# Substitutions in a minibinder against Csm2

The target is the bacterial CRISPR system Cms protein Csm2.

Target sequence: MVNYFYDDEDKQKIKVTLLEGKAKTWAKSFLDKTNTGKEKPLSSTQLRKFHFEVKNLEEGLKNKLKPDVEFARVRPLLKMIKSKAAYSCRTPGKDRKIPESFKKYIDEMIDNVHDYSDFKAFALCFEAVVGYFYGEGGK

Starting binder sequence: MTEKEYEELEKIVKEALDAAGMEPDSEDWKGALEYVRETDLSPEKIRKKFEDHIELAKEYKEYLQ

Structure prediction before any mutation:
Amino acid sequence: MVNYFYDDEDKQKIKVTLLEGKAKTWAKSFLDKTNTGKEKPLSSTQLRKFHFEVKNLEEGLKNKLKPDVEFARVRPLLKMIKSKAAYSCRTPGKDRKIPESFKKYIDEMIDNVHDYSDFKAFALCFEAVVGYFYGEGGK
Amino acid sequence: MTEKEYEELEKIVKEALDAAGMEPDSEDWKGALEYVRETDLSPEKIRKKFEDHIELAKEYKEYLQ
Repeated sequence: MVNYFYDDEDKQKIKVTLLEGKAKTWAKSFLDKTNTGKEKPLSSTQLRKFHFEVKNLEEGLKNKLKPDVEFARVRPLLKMIKSKAAYSCRTPGKDRKIPESFKKYIDEMIDNVHDYSDFKAFALCFEAVVGYFYGEGGK
Repeated sequence: MTEKEYEELEKIVKEALDAAGMEPDSEDWKGALEYVRETDLSPEKIRKKFEDHIELAKEYKEYLQ
């Protein structure tokens, strides 16, 4: 399958696993305490910061006549979210702002966003992950 | 926004794009500058968005010491 987010070439069927099982697995990995001596679990503050950036970009495309054409203006800002995650993960020890698992999540998702349809799917998947994060005891 | 306001923001945006590893005049570089020019966001929000990124990049460089 060439599509990361969809089951079909027309991008009409978002992969359900990305909204359920995989979303839950990612959320659990952000809260994994097996590495507590090397890094902290993802905080809700950091999760909200990244989620807010994605929501702001989505809002900027809302109500546009041709959001798929307008996406070219947003794509570099998505790449800046990856850069922000990389910087947030590079500070060593207990001062690291986000865990490696969350950086991996951001990298994997954004690397697979190629158009507006993919971005919409990513936004939905991220929202599902946020829900599971709080359901798994994130704070 | 005024031409003067854009010129000041452009410097900050370019610094943030450089910190993010974007090549000057690449498609993404141009797209980001076009976003800033066309966005409904206030100059204050644009400035804060890009200055926050620059601050993170500075913290990382201190770590490399």

All structures and binding outcomes below are computational predictions, not measurements.

(1) Once aspartate is introduced in place of the binder's Glu34, the predicted interaction with the target strengthens. In helix 2, both side chains lie against target Arg73 and form a salt bridge with it, so the contacts do not explain why the shorter acid does better. This candidate becomes the incumbent.

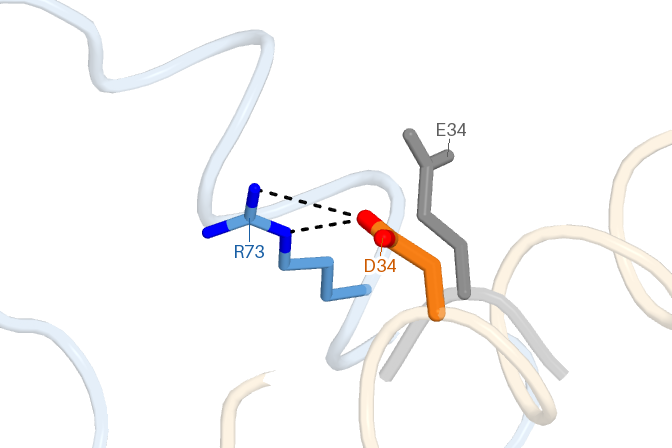
Aspartate (orange) in place of Glu34 (gray) beside target Arg73 (blue), in the colours used for all close-ups. Dashes in these pictures mark polar contacts in a single prediction; a bond that most other predictions lack is treated as absent in the text.

(2) The candidate with leucine in place of Ala20, glycine in place of Ala32 and tryptophan in place of Ala57 is predicted to bind far less avidly than the incumbent. It has no reliable docked structure. The alanines, one in each helix, lie respectively near target Met80 and Ser83, against Pro76 and against Tyr87. Larger residues may crowd the interface and glycine may loosen helix 2, but these effects cannot be separated.

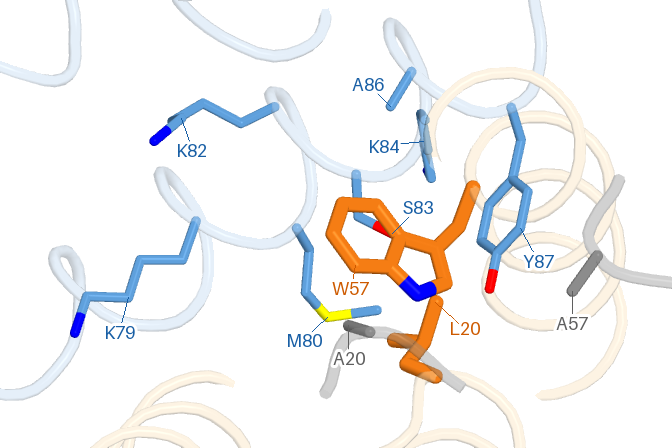
Leucine in place of Ala20 and tryptophan in place of Ala57, overlaid on the incumbent's pose near target Met80, Ser83 and Tyr87.

(3) Phenylalanine in place of the binder's Lys49 is predicted to enhance affinity greatly. The lysine, in helix 3, forms a salt bridge with target Glu53. The ring instead nestles among target Leu57, Leu77, Met80 and Ile81, flanked by Glu53 and Lys84, and the residue makes a backbone hydrogen bond with Lys84. Binder Tyr35 gains a hydrogen bond to the backbone of target Leu57, as do binder Thr39 and Asp40 to that of target Gly60. Covering this hydrophobic patch appears to outweigh the loss of the salt bridges from binder Lys49 and Asp34. This candidate is the new incumbent.

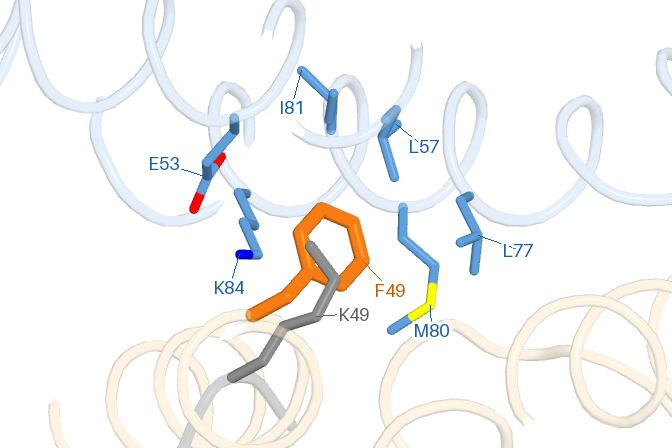
Phenylalanine in place of Lys49 among target Glu53, Leu57, Leu77, Met80, Ile81 and Lys84.

(4) Given lysine in place of Phe49, valine in place of His53 and methionine in place of Leu56, the candidate is expected to fall far short of the incumbent in binding. The complex cannot be modelled with confidence. These helix 3 substitutions remove the ring from the hydrophobic patch, the histidine that hydrogen-bonds to target Ser83, and the leucine lying along target Lys84, Tyr87 and Lys97. Reversing the gain of candidate 3 probably accounts for part of the loss.

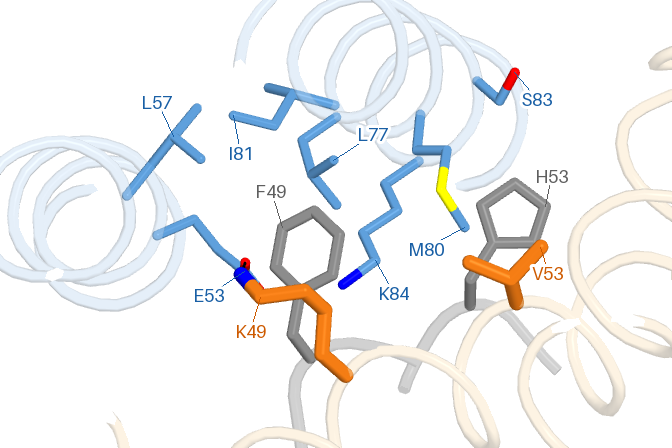
Lysine in place of Phe49 and valine in place of His53, with target Leu57, Leu77, Met80, Ser83 and Lys84.

(5) Introducing lysine in place of Phe49, asparagine in place of Asp52 and methionine in place of Leu56 sharply lowers predicted binding. The lysine pairs with target Glu53 again, but leaves the hydrophobic patch, and the hydrogen bonds gained by binder Tyr35, Thr39 and Asp40 disappear. Neutral Asn52 gives up the salt bridges to target Lys49 and Lys84, while Met56 no longer reaches target Lys97. Each could contribute.

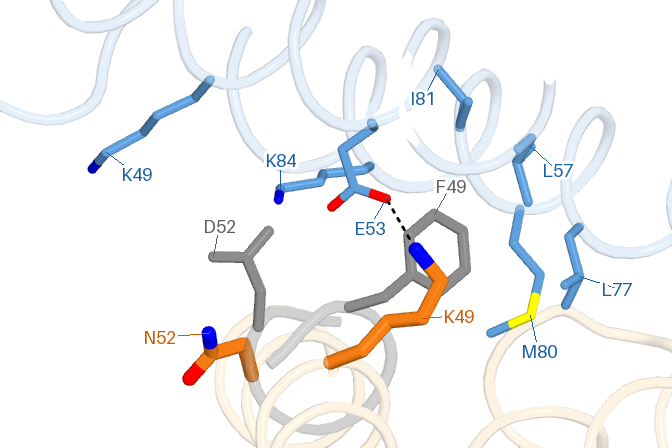
Lysine in place of Phe49 and asparagine in place of Asp52, near target Lys49, Glu53, Met80 and Lys84.

(6) Here glutamate in place of Lys45 keeps predicted binding about steady. The lysine, in helix 3, only grazes target Asn56 and Glu59, and the glutamate only grazes Asn56, which may be why reversing the charge matters little. Binder Asp34 regains its salt bridge to target Arg73 without evident benefit, and the incumbent stays.

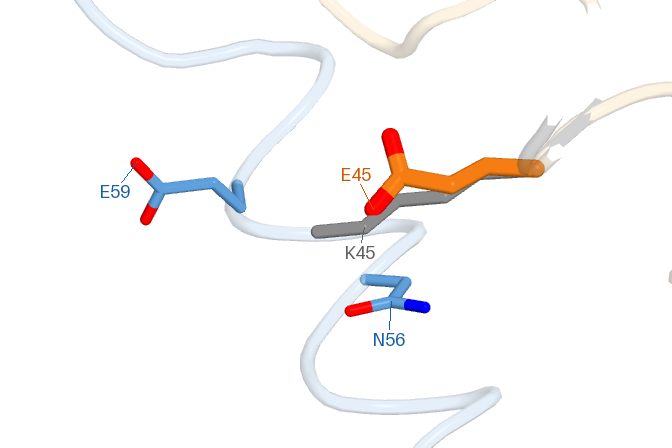
Glutamate in place of Lys45 near target Asn56 and Glu59.

(7) Once glutamate is introduced in place of Ala19, aspartate in place of Glu38 and methionine in place of Phe49, the predicted interaction weakens. Glu19 hydrogen-bonds to target Tyr87, as the alanine's backbone does, and Asp38 trades a backbone hydrogen bond with target Lys62 for a salt bridge with Arg73. Met49 keeps target Leu57 and Met80 but misses Leu77 and Ile81, and binder Asp52 loses its salt bridge to target Lys49. Poorer coverage of the patch is a plausible cause, though not an isolated one.

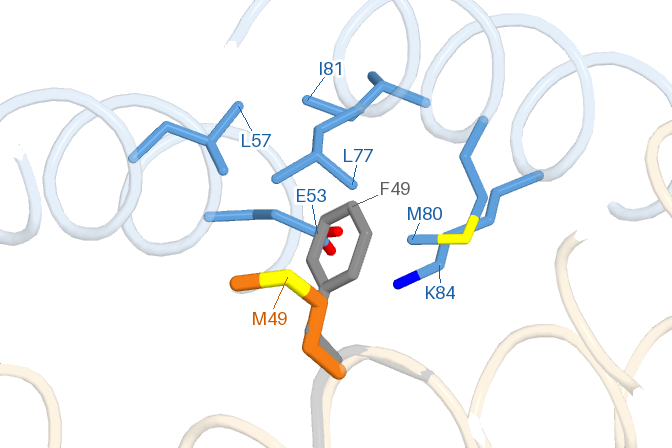
Methionine in place of Phe49, with target Leu57, Leu77, Met80 and Ile81.

(8) The candidate with tryptophan in place of Leu17, tryptophan in place of Glu27 and tyrosine in place of His53 is expected to bind far more weakly than the incumbent. No dependable pose emerges. In the incumbent, Leu17 brushes target Met80, Glu27 pairs with target Arg75, and His53 sits among target Met80, Ser83, Lys84 and Tyr87. Added bulk or the lost charge could be responsible.

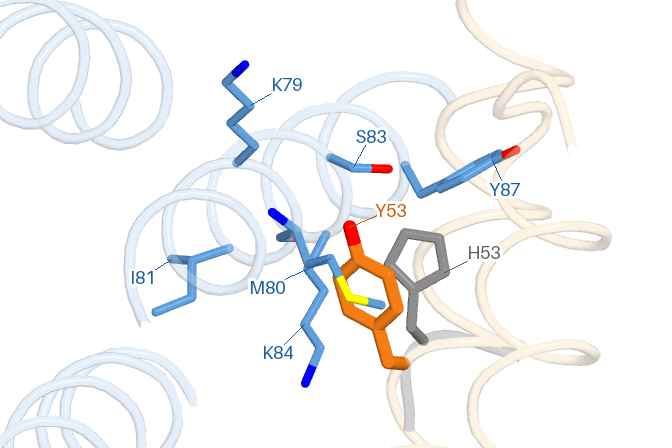
Tyrosine in place of His53, overlaid on the incumbent's pose among target Met80, Ser83, Lys84 and Tyr87.

(9) Asparagine in place of Asp34, glutamate in place of Asp40 and asparagine in place of Phe50 are together predicted to reduce affinity severely. The binding mode becomes uncertain. Asp34 rests against target Arg73, and Asp40, in a loop, pairs with target Lys62. Phe50 covers target Leu77 and Met80, so making it small and polar is the likeliest cause on chemical grounds, though it is not tested alone.

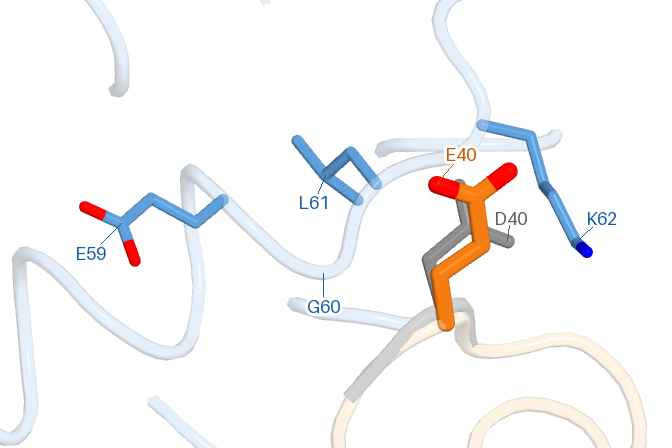
Glutamate in place of Asp40, overlaid on the incumbent's pose near target Gly60 and Lys62.

(10) Given lysine in place of the binder's Glu59, the candidate is expected roughly to equal the incumbent in binding. The salt bridge from helix 3 to target Lys97 is lost, and the lysine makes only marginal contact with target Thr91 and Asp95. Binder Tyr63 gains a hydrogen bond to that aspartate. Either the bridge contributes little or the rearrangement offsets it, and the substitution is not kept.

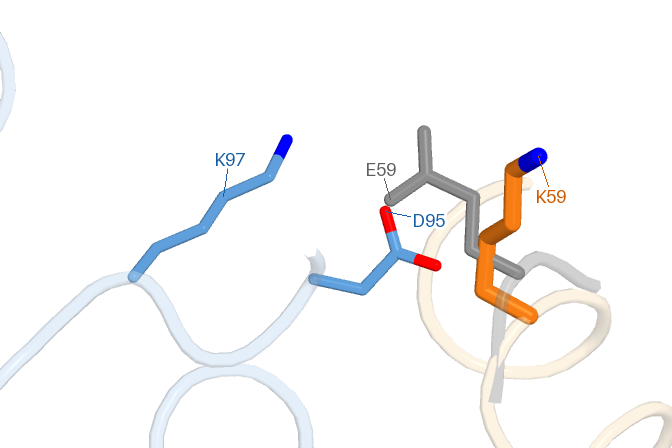
Lysine in place of Glu59 near target Asp95 and Lys97.

(11) Introducing methionine in place of Leu17, arginine in place of Glu38 and valine in place of Leu56 lowers predicted binding. Met17 makes fuller contact with target Met80, and Val56 keeps target Lys84 and Tyr87 while exchanging Lys97 for Arg96. Arg38, however, brings a positive charge beside target Arg73, and binder Asp28 loses its salt bridge to target Arg75. Poorer charge matching along helix 2 may explain the decline.

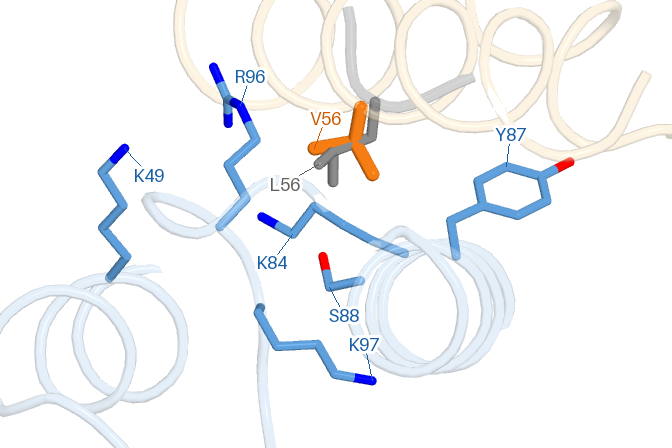
Valine in place of Leu56 near target Lys84, Tyr87, Arg96 and Lys97.

(12) Here serine in place of Met22, glutamine in place of Ala32 and isoleucine in place of Phe49 lower predicted binding steeply. The candidate cannot be placed reliably on the target. Met22, in a loop, and Ala32 both give target Pro76 nonpolar contact, for which polar side chains seem ill suited, and branched isoleucine may not reach across the patch as the ring does. Their separate effects are unknown.

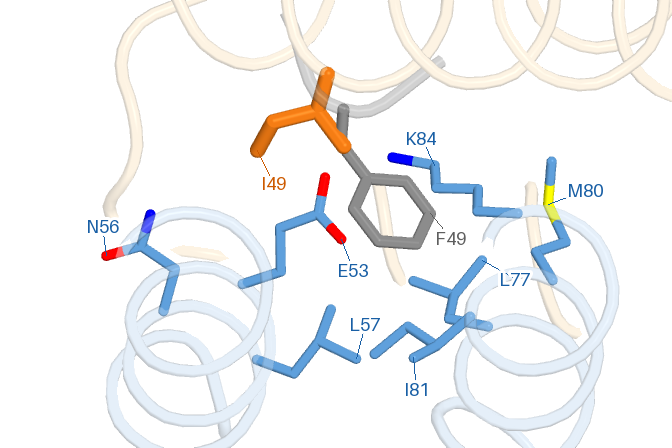
Isoleucine in place of Phe49, overlaid on the incumbent's pose near target Leu57, Leu77, Met80 and Ile81.

(13) Once leucine alone is introduced in place of Phe49, the predicted interaction weakens markedly. Leucine retains contact only with target Glu53, and binder Asp52 loses its salt bridge to target Lys49 and its close contact with Lys84. Hydrophobicity alone therefore seems insufficient. The ring's reach and flat shape probably matter, consistent with the poorer results of every candidate carrying lysine, methionine or isoleucine here.

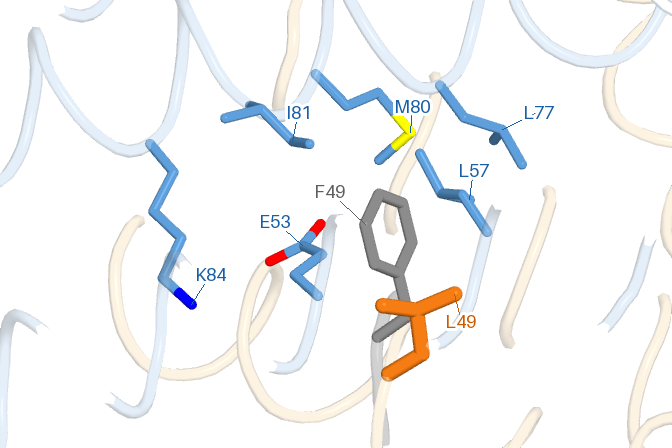
Leucine in place of Phe49, with target Glu53, Leu57, Leu77, Met80 and Ile81.

(14) The candidate with lysine in place of Glu7, glycine in place of Ala19 and phenylalanine in place of His53 is predicted to bind more avidly than the incumbent. Position 7 makes no lasting target contact before or after, and Gly19 gives up the backbone hydrogen bond to target Tyr87. Phe53 loses the hydrogen bond to target Ser83 but still lies against it and against Met80, Lys84 and Tyr87. Binder Met22 now reaches target Met80, and binder Tyr63 hydrogen-bonds to target Thr91. A nonpolar ring may suit this site, although the candidate with the similar tyrosine fares badly and neither ring is tested alone. All three substitutions pass into the new incumbent.

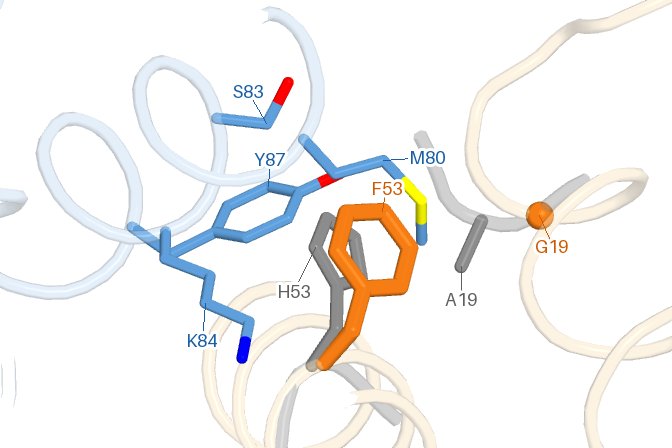
Phenylalanine in place of His53 and glycine in place of Ala19, with target Met80, Ser83, Lys84 and Tyr87.

(15) Methionine in place of Ala32, compared with the incumbent, is predicted to reduce affinity greatly. Alanine touches only target Pro76, whereas methionine extends from helix 2 to Leu77 and Met80 as well. However, binder Met22 loses target Pro76 and Met80, and binder Ala20 also loses Met80. The longer side chain appears to displace its neighbours, and new salt bridges from binder Glu38 and Asp40 do not compensate.

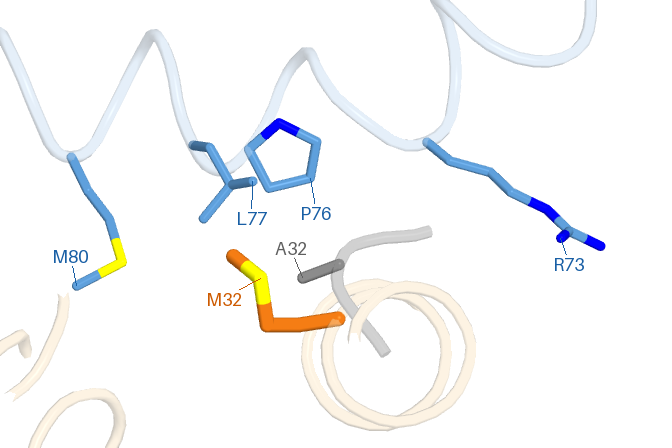
Methionine in place of Ala32 beside target Pro76, Leu77 and Met80.

(16) Given asparagine in place of Asp28, aspartate in place of Ala32 and leucine in place of Tyr35, the candidate is expected to bind far less well than the incumbent. No trustworthy complex is obtained. Asp28 pairs with target Arg75 and Lys79, which a neutral amide cannot do, and Asp32 would put a charge against target Pro76. Tyr35 lies among target Leu57, Leu61, Val74 and Leu77 and hydrogen-bonds to the backbone of target Asn56 and Leu57, whereas leucine has no hydroxyl. Any of these helix 2 changes could be costly.

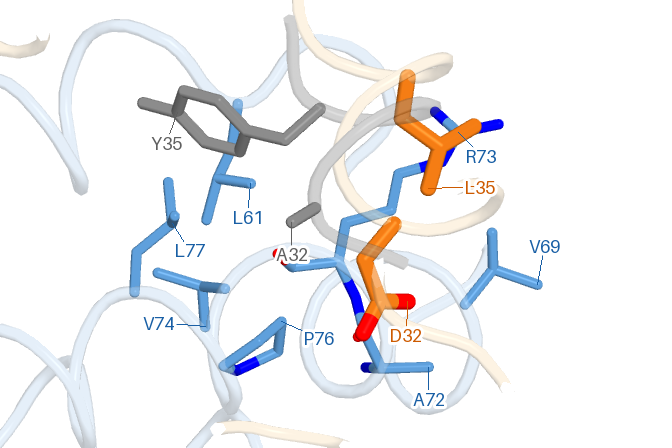
Leucine in place of Tyr35 and aspartate in place of Ala32, overlaid on the incumbent's pose near target Leu61, Val74, Pro76 and Leu77.

(17) Introducing phenylalanine in place of Leu41 lowers predicted binding. This loop residue keeps its contacts with target Asn56 and Gly60 and adds target Glu59. Binder Tyr35, however, loses its contact with Gly60 and its hydrogen bond to the backbone of target Leu57, suggesting that the larger ring disturbs the tyrosine's seating.

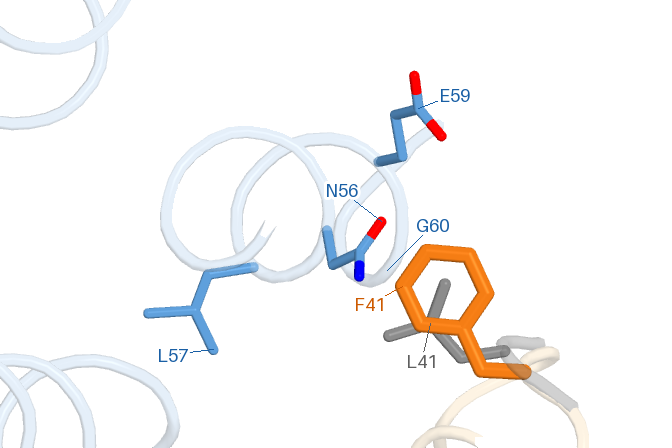
Phenylalanine in place of Leu41 near target Asn56, Glu59 and Gly60.

The best design is candidate 14, which carries Lys7, Gly19, Asp34, Phe49 and Phe53. It is predicted to bind far better than the starting design, with a confidently modelled interface.

Final binder sequence: MTEKEYKELEKIVKEALDGAGMEPDSEDWKGALDYVRETDLSPEKIRKFFEDFIELAKEYKEYLQ

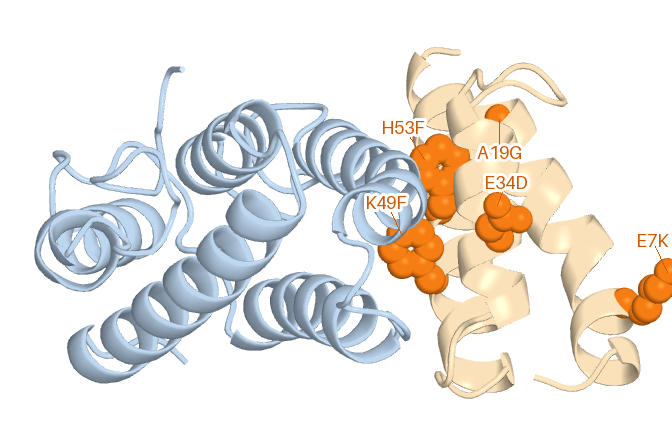
The final complex, with the target in pale blue, the binder in pale orange and side chains that differ from the start as orange spheres.

Against Csm2, the predictions favor aromatic coverage of the patch formed by target Leu57, Leu77, Met80 and Ile81. Phenylalanine at binder position 49 has the clearest support. Binder Tyr35, Phe50 and Phe53 extend that surface, with the tyrosine also bonding to the target backbone, although none is tested alone. Around this core, the favored design sets binder Glu27 and Asp28 against target Arg75, Asp28 also against Lys79, Asp34 and Glu38 by Arg73, Asp40 against Lys62, and Asp52 against Lys49 and Lys84. Binder positions 45 and 59 tolerate either charge.

The predictions also favor keeping a small alanine at binder position 32 and leucine at position 41, where larger residues add contacts at their neighbours' expense. They argue against aliphatic or charged replacements for Phe49 and, less directly, against polar residues over the hydrophobic patch or a positive charge beside target Arg73.